# Designing a minibinder against an L,D-TPase catalytic domain-containing protein

The target was an L,D-TPase catalytic domain-containing protein from Alphaproteobacteria.

Target sequence: MVNLVLTSPTTLMFGTKEYPCATGLGGIKEAKVEGDKATPAGIFGLRYIFYRPDKVETAPSNRLSCRQLTKNDGWCDDPKDPRYNNHIRLPYHARHEKLWREEDDVYDIIVVTTHNSMPVIPNNGSAIFLHVARENYVPTEGCIALSKPDLLEILKGVVPSTQLIVPKL

Starting binder sequence: QKAGFELTPKRERLFIRLLRKLAGMPLGELKIVVKAILSNHVYEEEGRDADPKVIEEIVDALIEALAQGKSPEEAVERMKEKIEELN

Predicted complex (target, then binder):
């Protein structure tokens, strides 16, 4: 299998190929907390993919589960809510993100990672995805972001056992 | 245990660049990174997963060289020598 390795705050390797990326404005932290804008250090799996069917012509992977986004898809980021760091359906009563974005393309492709899952620990962070980068690779709020072409290229090669390795940089 | 692979000059340069880029990283963390990238190299070149014990032994040679104050070039040469020794 081939793994993803973050080798700097702006470089993600897949296999032996280097890709420019953006990471959290708060830097790389082992003990991330909700809202600190940090990218968590650790070793994570890739769970499944959301994609915009109106902007991404085909499912990004035939090896990971791919789900088409709808306008009713959200992600709970309220540390006090039982669904913290989980997918939810809108409308939702607790604090959350809408995953269907109108203002930009950053969630055209979302790779859900295993960060803070099974079990989910309140306040240890939420919504740590791989997703599409903003223009000029502006820092994220904790996710790892790549250009849409690069992310699509990577997703052709990932398998369920692929790991995302984020060393303490 | 046989290594069952070799490093091309391109991949030697990759590891040298990597070690220069990650100068200052604690050796424990660097070992994790180099093991992952060497394992990726084996999979890409041989179409199989490397034996973890073989990867560990090869990467330990590189890490030991760095711990002795050797340059990235010297450390990659030690890693290459270890690969050849295990073939």

Every structure and binding outcome described here was predicted by computation rather than measured.

## 1. L18K

The L18K swap was predicted to severely compromise affinity for the target. In the starting design, L18 of binder helix 1 lay against target T7, whereas the lysine mutant had no reliable bound position. Burying a charge where leucine had made a nonpolar contact was probably costly. The starting sequence remained the working design.

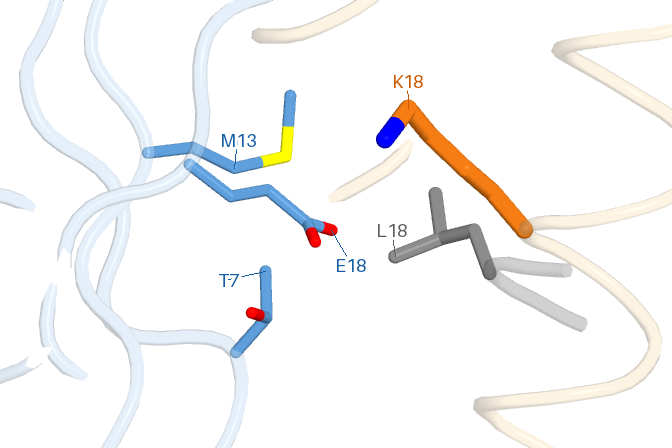
Binder swap L18K near target T7, M13 and E18, with the old side chain gray, the new one orange and target residues blue. These views use one predicted model apiece and draw its polar contacts as dashes; the text goes by what most predictions agree on, which may be fewer bonds.

## 2. N40I and E44D

For the N40I, E44D mutant, modelled binding was far weaker than that of the working design. In helix 2, N40 had touched target V2 and G15 and hydrogen-bonded to the backbone of N3 and G15. Binder E44 had rested on target G15 and T16, hydrogen-bonding to the latter. No convincing complex formed, and the pair was dropped. Either isoleucine's branched bulk or aspartate's shorter reach could have been responsible.

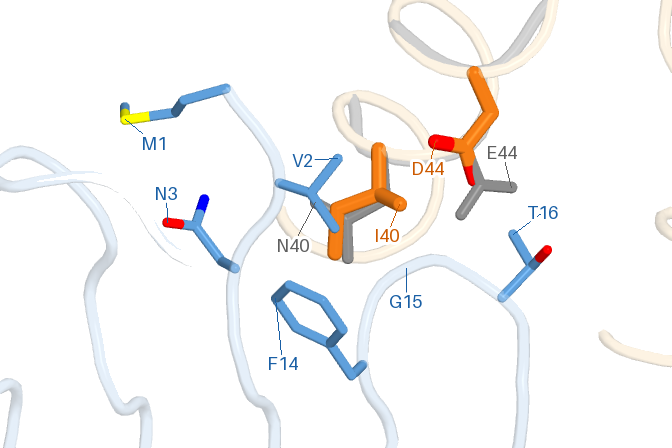
N40I and E44D, laid onto the earlier design's pose, with target M1, V2, N3, F14, G15 and T16.

## 3. I37W

Following I37W, predicted binding was reduced. This helix 2 isoleucine had packed against target M13. Tryptophan reached both M13 and T16, but binder L14 lost its contacts with those same residues, suggesting that the large ring displaced a useful neighbour. Isoleucine was retained.

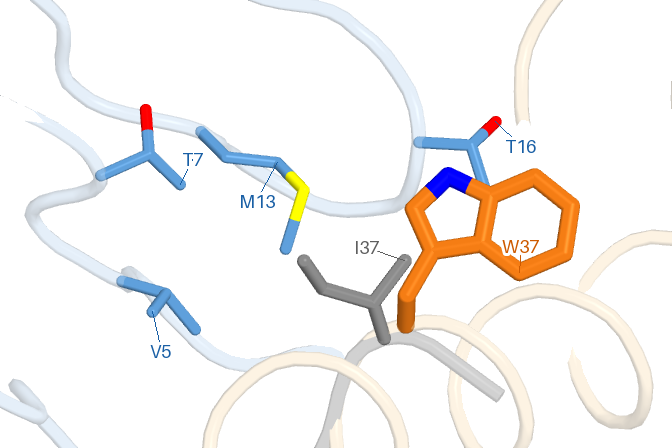
I37W with target V5, T7, M13 and T16.

## 4. I16A and K21Q

The computed consequence of I16A with K21Q was a gain in binding, and both helix 1 swaps entered the working design. Position 16 made no lasting target contact before or after. K21 had formed a hydrogen bond to target T11 and a salt bridge to target E18; glutamine's neutral amide bonded to the target T7 backbone instead. Binder L18 also gained contact with target M13. The new contacts offered a plausible explanation, but the effects of the swaps were not separated.

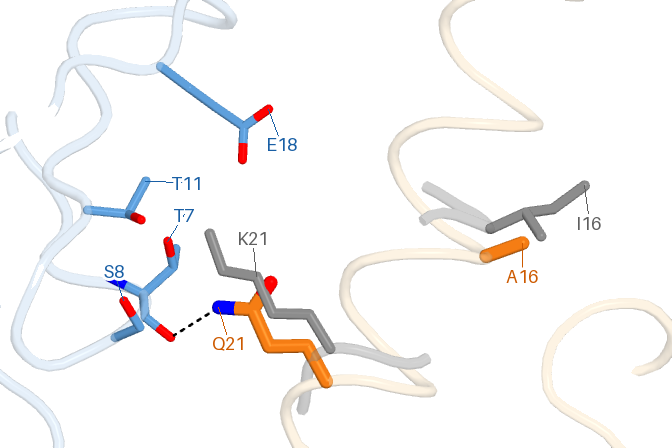
K21Q and I16A with target T7, S8, T11 and E18.

## 5. D49E

With D49E, the binder was expected to bind much less tightly. D49, in a binder loop, had hydrogen-bonded to the backbone of target M1. Glutamate preserved the charge, yet the mutant could not be placed with confidence and was discarded. The added methylene may have moved the carboxylate out of bonding position.

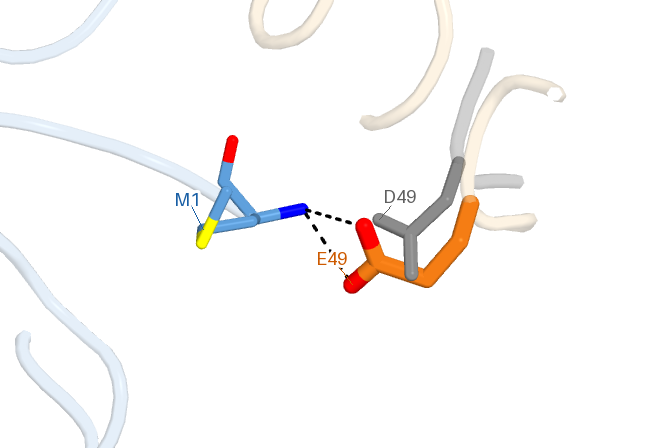
D49E with target M1.

## 6. R11N and Q21K

Within the binder, R11N and Q21K together decreased predicted affinity, and neither was kept. R11 in helix 1 had leaned on target T16 and hydrogen-bonded to it, whereas the shorter asparagine only grazed it. K21 recovered its bonds to target T11 and E18 at the expense of the T7 backbone bond. Restoring a salt bridge was thus not enough, although either swap could have caused the decline.

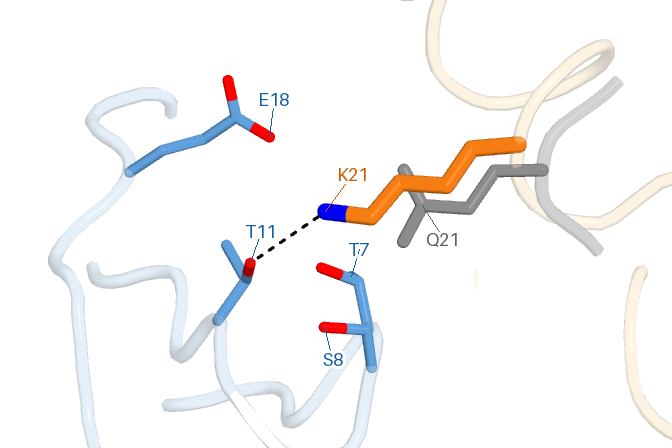
Q21K with target T7, S8, T11 and E18.

## 7. Q21N

The Q21N swap compromised modelled affinity. Asparagine carries the same amide as glutamine on a shorter side chain, and it lost the hydrogen bond to the target T7 backbone without finding another partner. Reach therefore appeared to matter, and Q21 stayed.

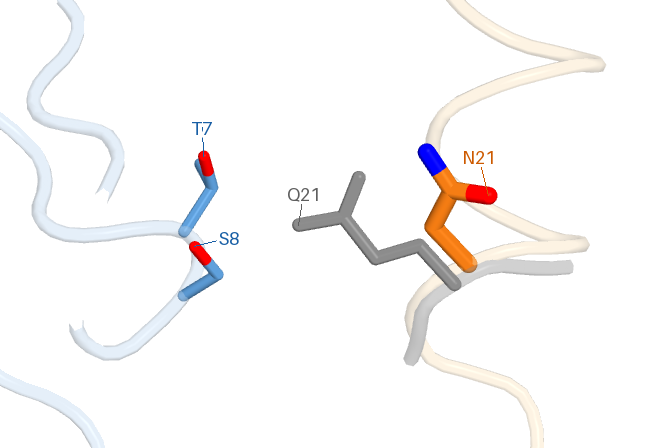
Q21N with target T7 and S8.

## 8. L22W and E44W

The L22W, E44W mutant showed far weaker predicted binding than the working design and was rejected. L22 in helix 1 had only brushed target T7 and L169, while E44 had fitted against target G15 and T16. Tryptophan could not reproduce glutamate's hydrogen bonding to T16, and either ring might have crowded the interface. Without a dependable bound structure, the cause remained open.

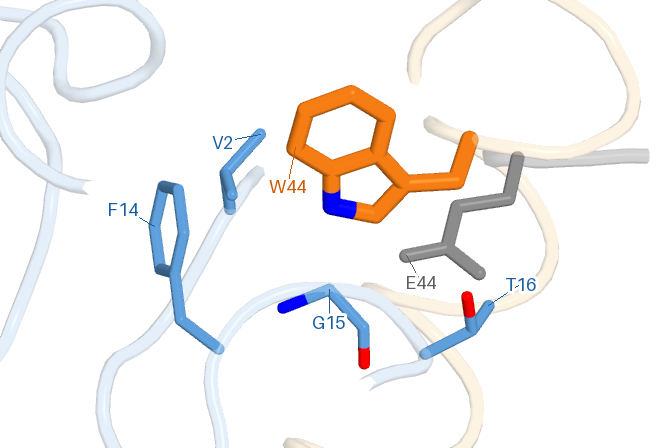
E44W with target V2, F14, G15 and T16.

## 9. R11A

Following R11A, computed binding was enhanced, and this mutant became the working design. Alanine gave up arginine's packing and hydrogen bond with target T16 and made no steady replacement, so the contacts did not explain the gain. A small, helix-favouring residue may simply have cost less to accommodate than a long, flexible one.

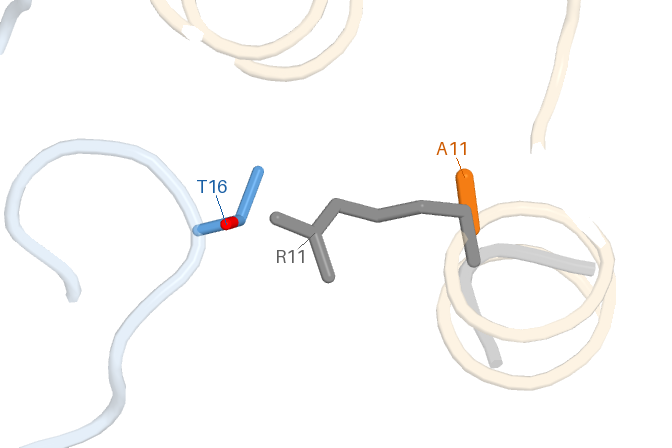
R11A with target T16.

## 10. L14M and L22F

Together, L14M and L22F made essentially no difference to predicted complex formation. In helix 1, M14 kept leucine's contact with target T16, but both it and binder L18 lost touch with target M13. F22 settled against target T7, which L22 had only skimmed. Packing gains and losses may have cancelled, and the working design was unchanged.

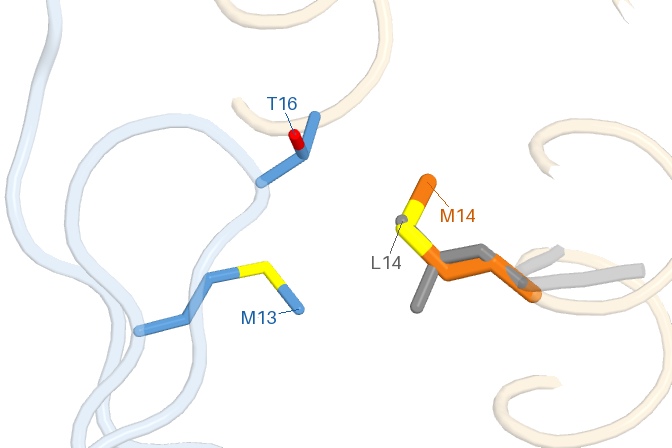
L14M with target M13 and T16.

## 11. N40M

With N40M, the binder was expected to bind far less tightly, and the swap was set aside. Asparagine had sat against target V2 and G15, bonding to the backbone of N3 and G15; methionine yielded no credible complex. A long nonpolar side chain was probably difficult to fit so near the target's main chain.

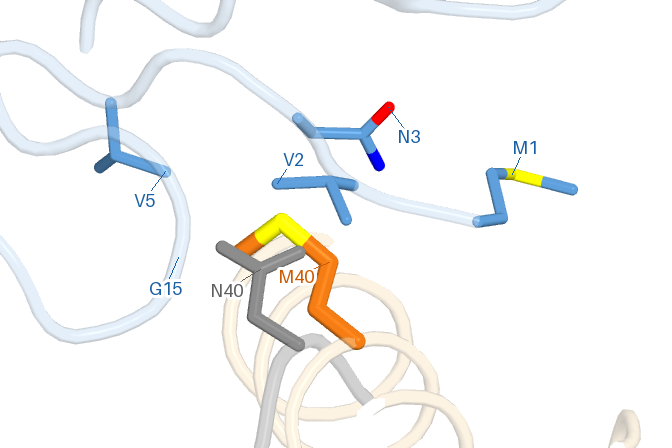
N40M with target M1, V2, N3, V5 and G15.

## 12. D49I

Within the binder loop, D49I sharply decreased computed affinity. The hydrocarbon side chain could not replace aspartate's hydrogen bond to the target M1 backbone and made no persistent contact. Taken with D49E, this suggested that the site required both polarity and a particular length. D49 was retained.

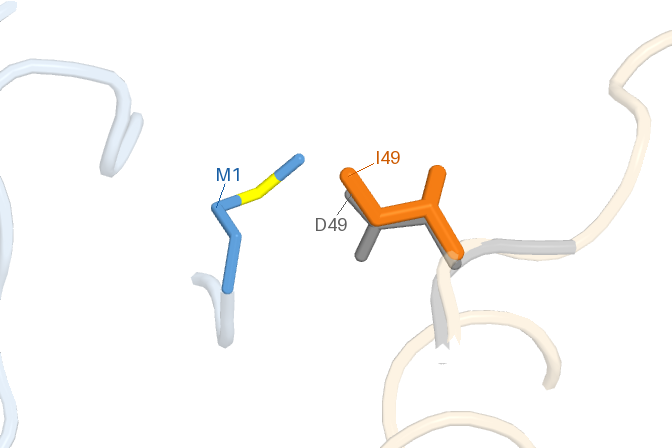
D49I with target M1.

## 13. N40G

The N40G swap boosted predicted affinity and was carried forward. Glycine surrendered asparagine's hydrogen bonds and only lightly touched target V2, G15 and T16, while binder E44 lost its packing against G15. These losses did not account for an improvement. Given the poor results with methionine and the isoleucine-containing mutant, small size may have mattered more here than hydrogen bonding.

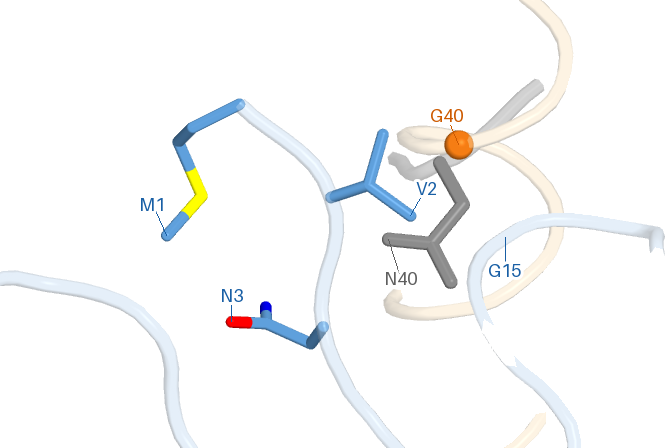
N40G with target M1, V2, N3 and G15.

## 14. L22V and Y43L

For the L22V, Y43L mutant, modelled binding was much weaker than that of the working design. Y43 in helix 2 had covered target M1 and V2, whereas L22 had scarcely met target T7 and L169. No trustworthy binding arrangement emerged, and both swaps were dropped. Loss of the broad aromatic surface seemed the likelier cause, though Y43L was not tested alone.

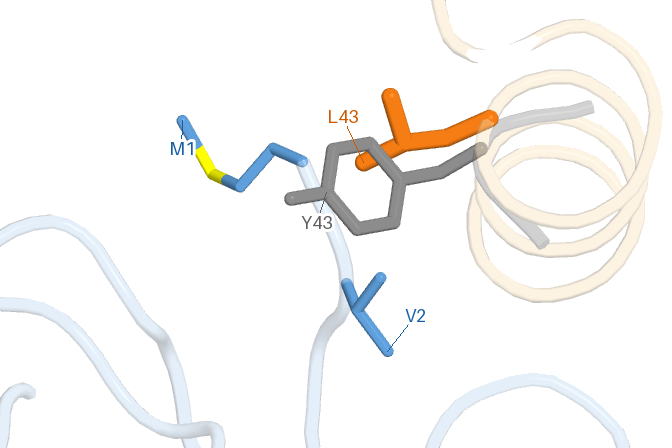
Y43L with target M1 and V2.

## 15. E29D and V33A

Following E29D and V33A, both in helix 2, predicted binding was reduced. D29 preserved glutamate's packing and backbone hydrogen bond with target K168. A33, however, hardly reached target V5 and P167, against which valine had nestled. Although binder I37 gained contact with V5, thinner hydrophobic packing at position 33 was the more plausible cause, without being isolated. Neither swap was adopted.

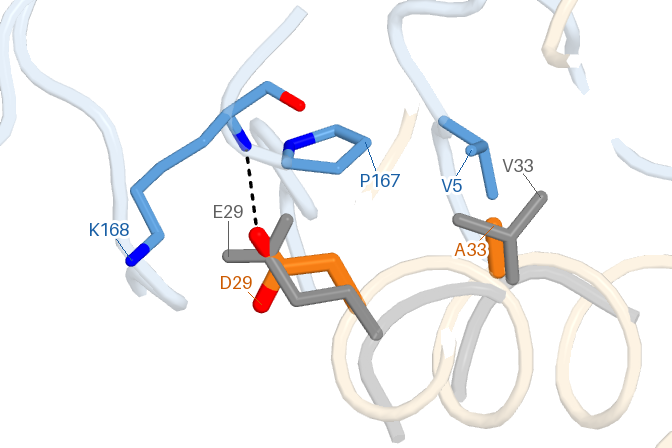
E29D and V33A with target V5, P167 and K168.

## 16. E29P

E29P had no appreciable consequence for computed complex formation. Proline lost the packing and backbone hydrogen bond with target K168, while binder E44 regained contact with target G15. The K168 interaction thus appeared dispensable, or at least readily offset. The working design kept E29.

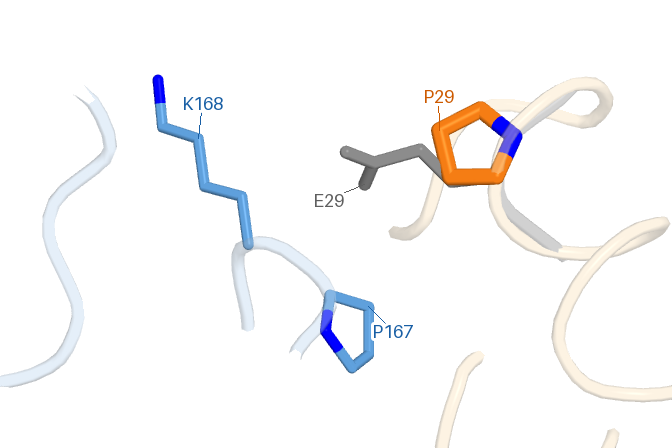
E29P with target P167 and K168.

## 17. L14H and L18I

With L14H and L18I, the binder was expected to bind much less tightly, and the pair was discarded. H14 still met target M13 but exchanged T16 for packing and a hydrogen bond with target E18. The β-branched I18 lost leucine's hold on target T7 and M13. Elsewhere, binder Q21 lost its bond to target T7 and binder V33 left target V5, while binder H41 and E44 gained contact with target T16 and G15, respectively. Such scattered changes suggested a shifted interface, attributable to neither swap alone.

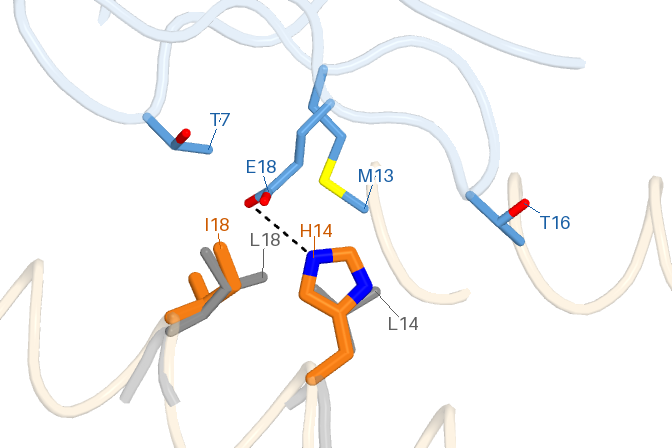
L14H and L18I with target T7, M13, T16 and E18.

## The resulting design and its lessons

The best design was mutant 13, which combined R11A, I16A, K21Q and N40G. It was predicted to bind far better than the starting design, and its confidently modelled interface included a salt bridge between binder R17 and target E18.

Final binder sequence: QKAGFELTPKAERLFARLLRQLAGMPLGELKIVVKAILSGHVYEEEGRDADPKVIEEIVDALIEALAQGKSPEEAVERMKEKIEELN

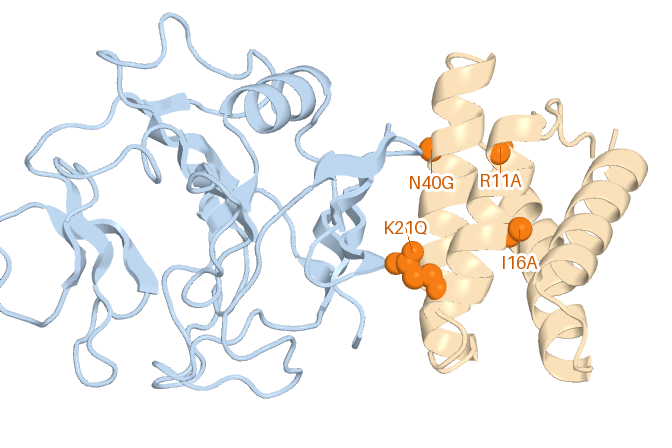
The whole final complex, with the target pale blue, the binder pale orange and side chains that differ from the start as orange spheres.

The predictions favoured medium-sized hydrophobic side chains at binder positions 14, 18, 33 and 37, covering target strand residues V5, T7 and M13 and nearby T16 and P167. Around them, they favoured polar groups of suitable length to meet the target backbone: Q21 for target T7 and D49 for target M1. Binder E44 at target T16 and aromatic Y43 over target M1 and V2 also seemed worth preserving, although their evidence, like that for L14 and V33, came only from paired swaps.

Small residues were preferred at binder positions 11 and 40, even at the cost of hydrogen bonds, and position 29 was tolerant. The predictions argued against lysine at 18, a shorter amide at 21, tryptophan at 37, bulky nonpolar residues at 40, and a longer or nonpolar side chain at 49.